The target is adenosylmethionine decarboxylase from Cyanobacteriota.

Target sequence: MEKRFDFYGRHLLLNFSGCEADMDDLEQIERDMVRAVSAVGATIVAHLKHKFEPCGVSVVLMLSESHASIHTYPEYRACFLDIFTCGDLDVVPFGEVLEKLWRPKWVSKQLHERADPAIVQVSQLPLMLRK

Starting minibinder: GKEENEKLMVEQLRKAVKAAPHAAEYIELMIELVEKNADKVFSGEIGKDTAAGAKILDKAFKKEVKKKGLTDEDKKADAYYEISLAYTEFNLLQ

Backbone model:
Amino acid sequence: MEKRFDFYGRHLLLNFSGCEADMDDLEQIERDMVRAVSAVGATIVAHLKHKFEPCGVSVVLMLSESHASIHTYPEYRACFLDIFTCGDLDVVPFGEVLEKLWRPKWVSKQLHERADPAIVQVSQLPLMLRK
Amino acid sequence: GKEENEKLMVEQLRKAVKAAPHAAEYIELMIELVEKNADKVFSGEIGKDTAAGAKILDKAFKKEVKKKGLTDEDKKADAYYEISLAYTEFNLLQ
């Protein structure tokens, strides 16, 4: 039987706060994001980045397997991170690398497997969309 | 075409060498891999999909770095950062 996982993915959502790292340092954040993505074994094909006024940075890495991104809030020493892969890659190392590098005081993590809704029941749609 | 895209990628990687001379050995290895794999990476269906080409090059890089005993993890990370920026510039020029 052929593999048929083309419409499957793993999505790791992370919130860090109280980071020791400088959440306004675009170059270092970009480098650290590349290191974290590399630990997953994903392939980076392009970077998009922006430094905001008065503070805050966003980095989006386009991966051959989808994306990774960060949006920072230096005033809270905080960030929102996500990595989504369309393959069988284990995305957990992404968060582990960044926790080690940035030393957040608080971390929240959500890991979702995302699949073809034709295989999964319609009841996964939000109740508001059904109404 | 294939030869034009190979030349363009090598040009971006040569800029990467200048940006990170301390990690040049790793980036020069990627240049070799681009040249060796140009037919595979820049031709046919793969040549129409720069993400597929990058994946082939990354897999080859990880394998050859290990095989050649290039074990300085900080230099490897610095090199790969510059290589990934070279991929970005290559994609913008498409």
């Amino acid at each position: 039987m052929e593999k048929r996982f083309d419409f499957y993915g793993r999505h790791l959502l992370l919130n860090f706060s109280g980071c020791e790292a400088d959440m306004d340092d675009l170059e270092q954040i970009e480098r650290d994001m590349v290191r974290a993505v590399s630990a997953v074994g994903a392939t980076i094909v392009a970077h998009l980045k922006h430094k905001f006024e008065p503070c805050g940075v966003s980095v989006v890495l386009m991966l051959s397997e989808s994306h990774a991104s960060i949006h920072t809030y230096p005033e809270y020493r905080a960030c929102f991170l996500d990595i989504f892969t369309c393959g069988d890659l284990d995305v957990v190392p992404f968060g582990e690398v960044l926790e080690k590098l940035w030393r957040p005081k608080w971390v929240s993590k959500q890991l979702h497997e995302r699949a073809d809704p034709a295989i999964v029941q319609v009841s996964q749609l939000p109740l508001m969309l059904r109404k | 075409g294939k030869e034009e895209n190979e030349k363009l990628m090598v040009e971006q990687l040569r800029k990467a060498v200048k940006a990170a001379p301390h990690a040049a050995e790793y980036i020069e290895l990627m240049i070799e891999l681009v040249e060796k794999n140009a037919d595979k990476v820049f031709s046919g269906e793969i040549g129409k999909d720069t993400a597929a080409g990058a994946k082939i090059l990354d897999k080859a890089f990880k394998k050859e770095v290990k095989k050649k005993g290039l074990t300085d993890e900080d230099k490897k990370a610095d090199a790969y950062y510059e290589i990934s920026l070279a991929y970005t510039e290559f994609n913008l020029l498409q």

Every structure and binding outcome here is a computed prediction, not a laboratory measurement.

## Round 1: K55T

On the binder's third helix, K55 rests against the target's T43 and forms a salt bridge with its E65. What does K55T do?

Result: Predicted affinity holds about level, and the starting design remains the reference. T55 hydrogen-bonds to the target's S64, as does the backbone of binder A51, perhaps offsetting the lost bridge.

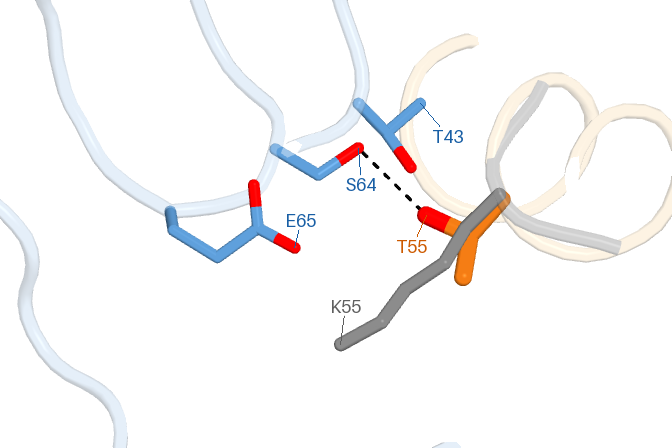
K55T near target T43, S64 and E65, with the old side chain gray, the new one orange and target residues blue. In every panel, a dashed line is a polar contact in that particular model; only those that persist from model to model count as bonds in the text.

## Round 2: A19K, D58N, L85K

Binder A19 has no regular target contact, D58 touches and hydrogen-bonds to target T43, and L85, on the fourth helix, lies against target H47. How do A19K, D58N and L85K fare together?

Result: The variant comes out behind in the prediction and is dropped. K19 stays clear of the target. N58 loses the hydrogen bond, and binder K55 its salt bridge. K85 keeps the H47 contact and pairs with target E30, but sits near the target's positive K49. No single edit can be blamed.

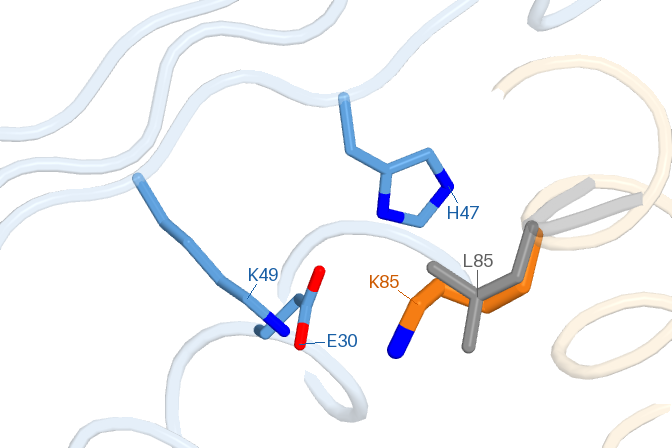
L85K beside target E30, H47 and K49.

## Round 3: D58P

Binder D58 reaches target T43 from within the third helix. What happens with D58P?

Result: Predicted affinity falls sharply, and the model cannot place the binder reliably. Proline cannot make aspartate's hydrogen bond and tends to disrupt helices, so both contact and fold may suffer.

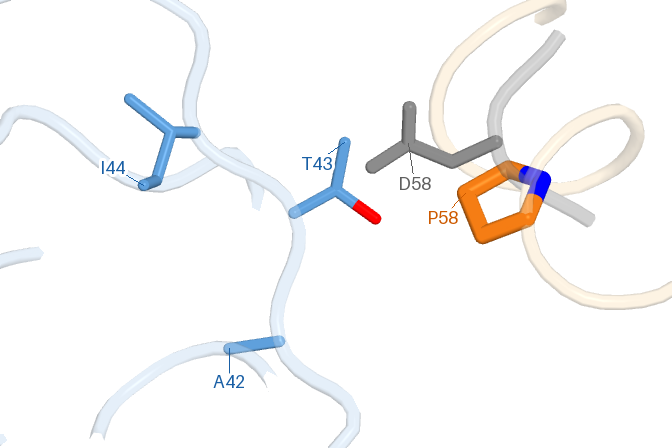
D58P near target A42, T43 and I44.

## Round 4: K55H, L85G, T88Y

Binder K55 meets target T43 and E65, and L85 meets target H47. Binder T88 touches target A46 and hydrogen-bonds to the H47 backbone. What comes of K55H, L85G and T88Y?

Result: This is a far poorer predicted binder, with no trustworthy arrangement on the target. Glycine may loosen the helix, and tyrosine may be too large beside the target's strand, but the effects cannot be separated.

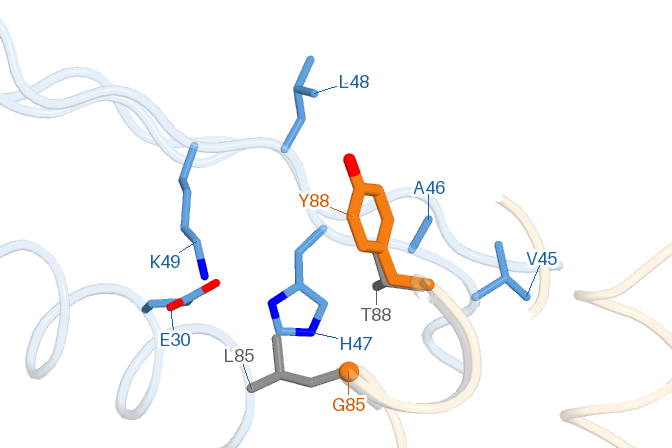
T88Y and L85G, overlaid on the earlier design's pose, near target E30, A46, H47 and K49.

## Round 5: D74E, A77L, S84A

On the binder's fourth helix, D74 forms a salt bridge with target R35, which A77 grazes. Binder S84 nestles against target I44 and H47, hydrogen-bonding to the histidine. How does the design respond to D74E, A77L and S84A?

Result: It comes out far behind in the prediction, and its position is uncertain. Losing the serine hydroxyl is one plausible cause, and crowding around R35 another.

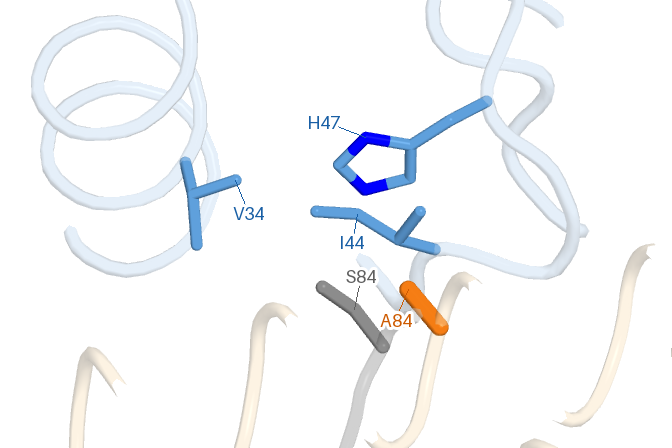
S84A near target V34, I44 and H47.

## Round 6: T88S

Binder T88 sits against target A46 and hydrogen-bonds to the backbone of target H47. What does removing a methyl group with T88S do?

Result: Predicted affinity rises, and this design becomes the reference. S88 keeps both interactions and also nestles against H47, while binder Y81 loses touch with that histidine. The slimmer side chain probably fits the strand more easily.

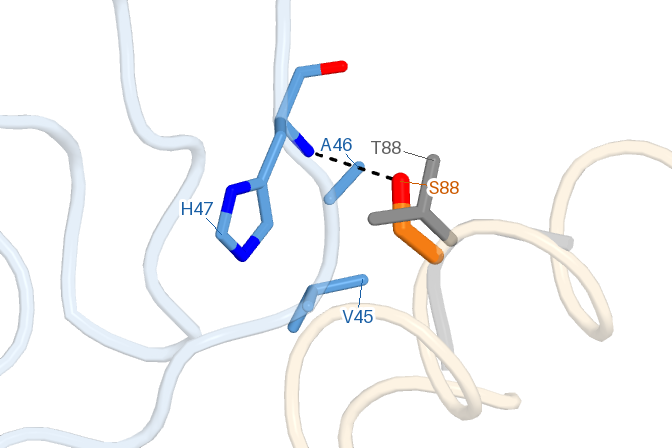
T88S beside target V45, A46 and H47.

## Round 7: A51S, K55T, D58N

In the reference, binder A51 touches target S64 and hydrogen-bonds to it through the backbone. Binder K55 meets target T43 and E65, and D58 bonds to T43. What follows from A51S, K55T and D58N?

Result: The combination is a poorer predicted binder and is set aside. S51 keeps alanine's contacts, and T55 hydrogen-bonds to T43 and S64, but N58 only brushes T43. Since K55T was neutral in round 1, the lost aspartate bond is a reasonable suspect.

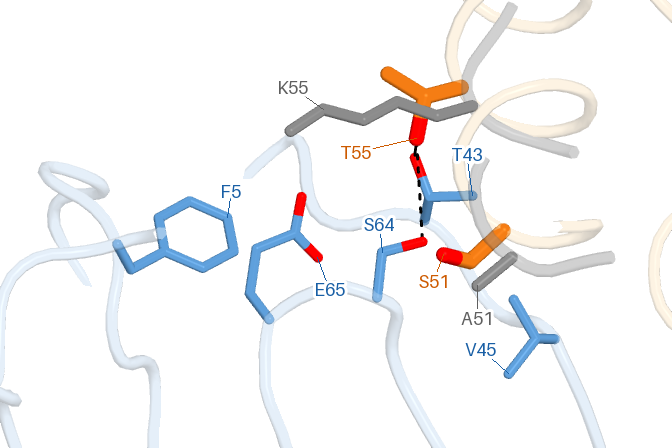
K55T and A51S near target T43, S64 and E65.

## Round 8: S84D, L85Y, S88E

Binder S84, L85 and S88 all meet target H47, with S84 also touching target I44 and S88 target A46. How do S84D, L85Y and S88E fare?

Result: Predicted affinity falls steeply, with no dependable model of the complex. Every replacement is larger and two add charge, which may be too much this close to the strand.

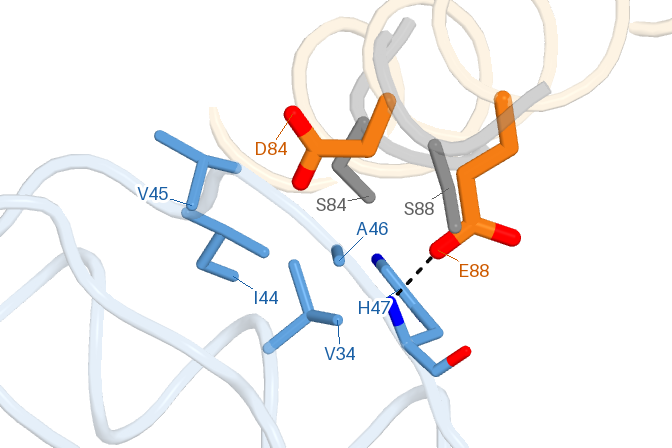
S88E and S84D near target I44, A46 and H47.

## Round 9: L85S

Binder L85 lays its hydrophobic side chain against target H47. What does L85S alone do?

Result: The edit comes out behind in the prediction. Serine hardly reaches H47, and new contacts elsewhere, from binder K62, A77 and Y80 to target G41, R35 and S38 respectively, do not compensate. A longer side chain seems to suit this position.

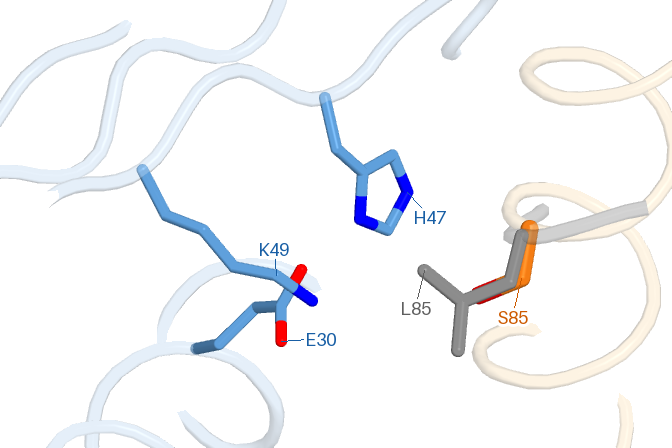
L85S near target E30, H47 and K49.

## Round 10: K55E

Binder K55 touches target T43 and pairs with the target's negative E65. What happens when K55E reverses the charge?

Result: Predicted affinity is essentially unchanged, and the reference stays. Despite the like charge of E65 nearby, E55 lies against target T43 and S64 and hydrogen-bonds to the serine. As in round 1, the salt bridge appears replaceable.

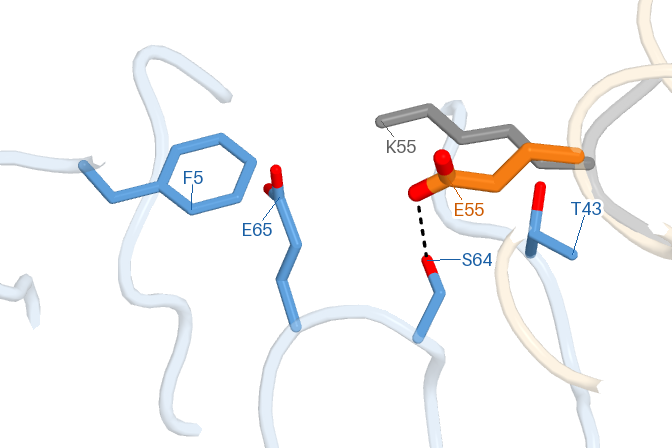
K55E beside target T43, S64 and E65.

## Round 11: A54E, D74H, E82Y

Binder A54 grazes target T43 and I44, while D74 and E82 form salt bridges with target R35 and R31. What comes of A54E, D74H and E82Y?

Result: The prediction puts this variant far behind. E54 makes only glancing contacts, and H74 just brushes R35. Y82 rests against R31 and hydrogen-bonds to it, but both bridges are gone, and binder D58 sits less snugly against T43. Losing the charge pairing with the arginines probably contributes.

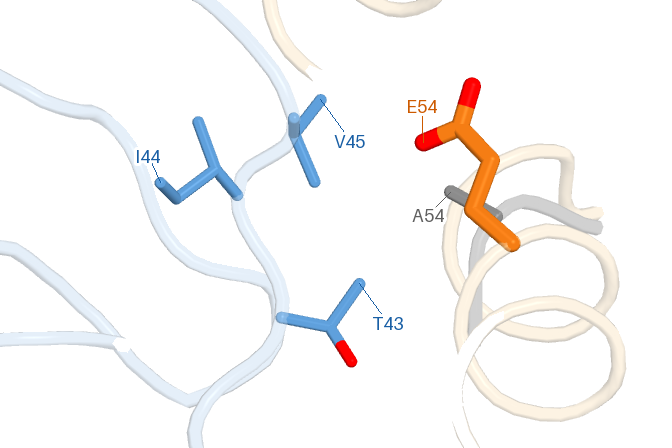
A54E near target T43, I44 and V45.

## Round 12: S84N

Binder S84 touches target I44 and hydrogen-bonds to target H47. How does S84N, another polar side chain, compare?

Result: Predicted affinity falls a long way, and the binder's placement becomes unreliable. Asparagine can also hydrogen-bond, so its extra bulk or different geometry is the likely problem.

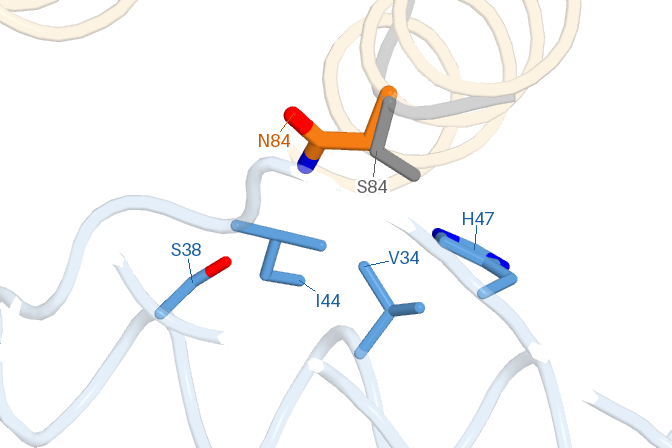
S84N near target V34, S38, I44 and H47.

## Round 13: D49S, D74W, Y81F

Binder D49, in a loop, makes no lasting target contact, and D74 pairs with target R35. Binder Y81 covers target E30, R31 and V34 and hydrogen-bonds to E30. What do D49S, D74W and Y81F do?

Result: They give a poorer predicted binder. S49 stays away from the target, W74 skims R35, and F81 keeps the ring contacts without the hydrogen bond. Either lost polar interaction could explain the decline.

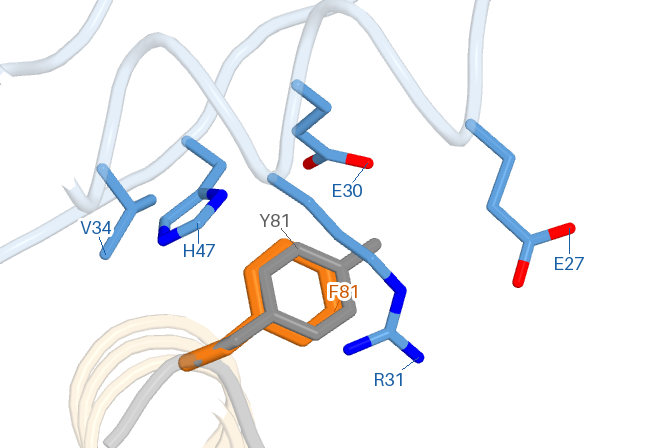
Y81F beside target E30, R31 and V34.

## Round 14: K62R

Binder K62, on the third helix, lightly touches target G41. What does K62R change?

Result: The prediction is about even, so the edit is not kept. R62 settles against G41 and hydrogen-bonds to the backbone of target S38 and A42. Binder Y80 gains contact with S38, while A51 eases away from target S64. Extra hydrogen bonds need not raise predicted affinity.

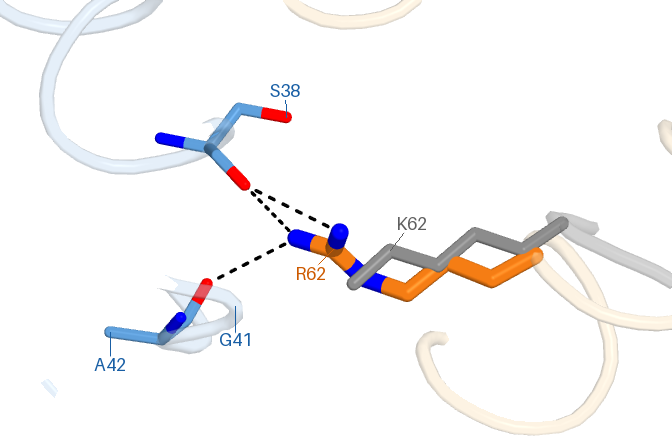
K62R near target S38, G41 and A42.

## Round 15: A51G, Y80T, S84V

Binder A51 meets target S64, Y80 leans on target V34, and S84 meets target I44 and H47. How do A51G, Y80T and S84V fare?

Result: The variant lands far behind in the prediction, without a credible bound position. Replacing S84 may be enough to explain this, though losing the aromatic ring or putting glycine in a helix could also matter.

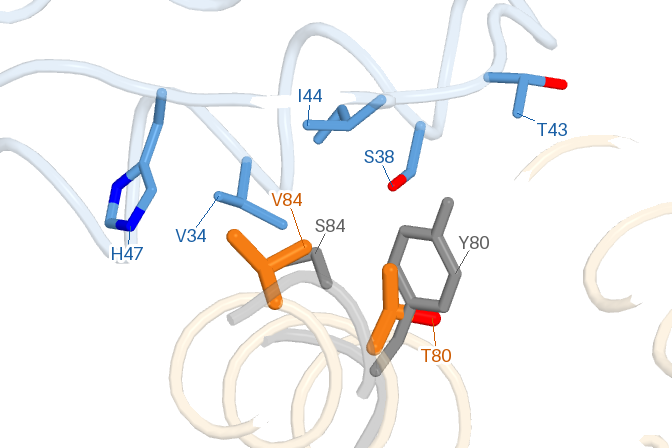
S84V and Y80T near target V34, S38, I44 and H47.

## Round 16: A51S, A54L, L85K

Binder A51 contacts target S64, A54 grazes target T43 and I44, and L85 lies against target H47. What follows from A51S, A54L and L85K?

Result: This is a better predicted binder and becomes the reference. L54 reaches target V45, and binder Y80 adds target S38. S51 still touches S64 but loses the backbone hydrogen bond, while K85 leaves H47 and sits near the like-charged target K49. The hydrophobic leucine–valine contact is an appealing explanation, but none of these edits is tested alone.

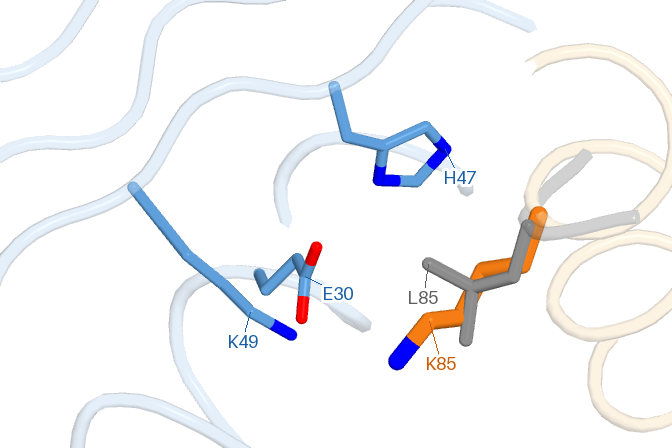
L85K near target E30, H47 and K49.

## Round 17: L54Q, D58T, D74E

Binder L54 now rests on target V45, D58 bonds to target T43, and D74 pairs with target R35. What do L54Q, D58T and D74E do?

Result: Predicted affinity falls heavily. Q54 shifts to T43 and hydrogen-bonds to the backbone of target I44. Neither T58 nor E74 holds a target contact, and binder Y80 loses target V34. Glutamate keeps the charge yet misses R35, suggesting that geometry matters too.

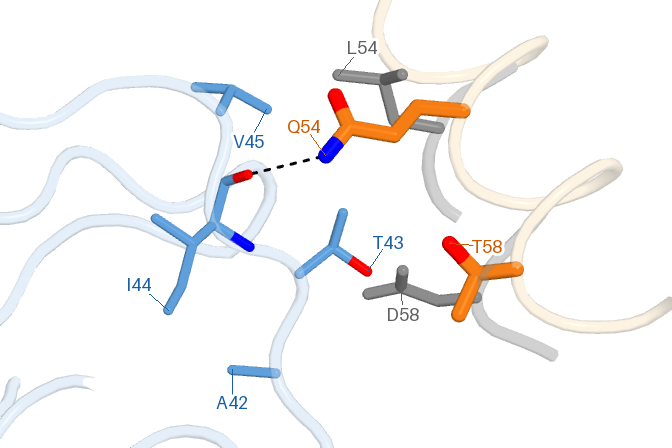
L54Q and D58T near target T43, I44 and V45.

## Round 18: L54E, D58Q, S88A

Binder L54 and D58 meet target V45 and T43, while S88 touches target A46 and bonds to the H47 backbone. How do L54E, D58Q and S88A fare?

Result: The design is a much poorer predicted binder, and where it sits is unclear. A charge beside valine, a longer residue at 58 and the missing hydroxyl at 88 could each contribute.

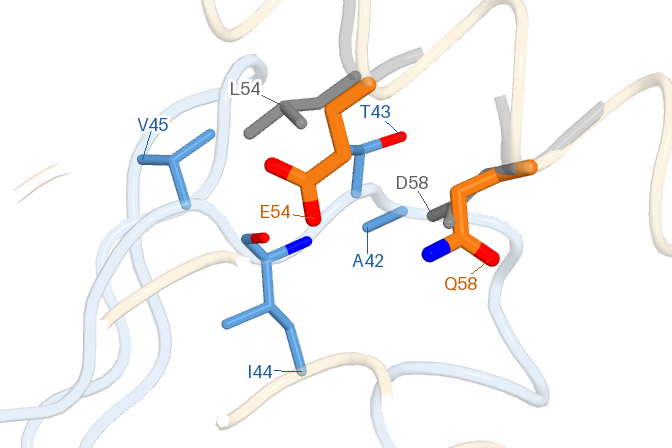
L54E and D58Q near target T43, I44 and V45.

## The final design

The best design overall comes from round 16 and carries A51S, A54L, L85K and T88S. It comes out far ahead of the start in the prediction, with a confidently modelled interface.

Final sequence: GKEENEKLMVEQLRKAVKAAPHAAEYIELMIELVEKNADKVFSGEIGKDTSAGLKILDKAFKKEVKKKGLTDEDKKADAYYEISKAYSEFNLLQ

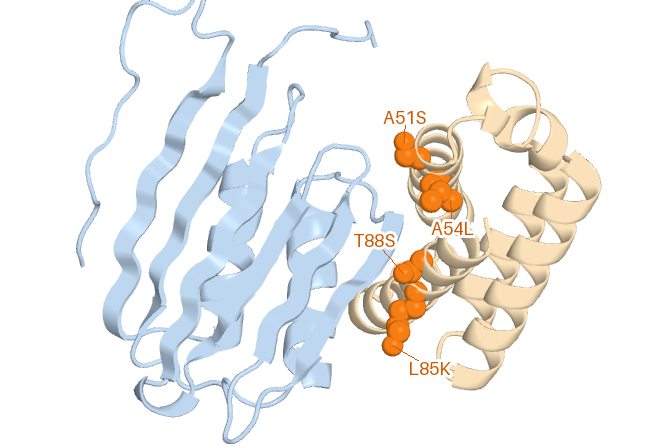
The final complex, with the target pale blue, the binder pale orange and side chains that differ from the start as orange spheres.

## What this target wants

Along the target's strand, the predictions favor small hydroxyl-bearing residues: binder S84 bonding to H47, and S88 to its backbone. Serine outperforms threonine at 88, and every variant replacing S84 falls far behind, though only asparagine is tested alone. Binder N91 adds a hydrogen bond to the target's V45 backbone, and leucine at 54 appears to suit that valine's side chain.

Against the target's helix, the favored design places acidic D74 by R35, and D78 and E82 by R31. Its aromatic Y80 and Y81 cover target V34, with Y81 also bonding to E30. Support here is less direct, since these residues are either unedited or changed only in groups.

At the target's loops, the predictions favor binder D58 bonded to T43, as every variant replacing it loses ground. Binder positions 55 and 62 are more forgiving, and 85 appears in favored designs as leucine or lysine.

The predictions argue against proline at 58, serine at 85, bulky or acidic residues at 84 and 88, and giving up the acids that face the target's arginines.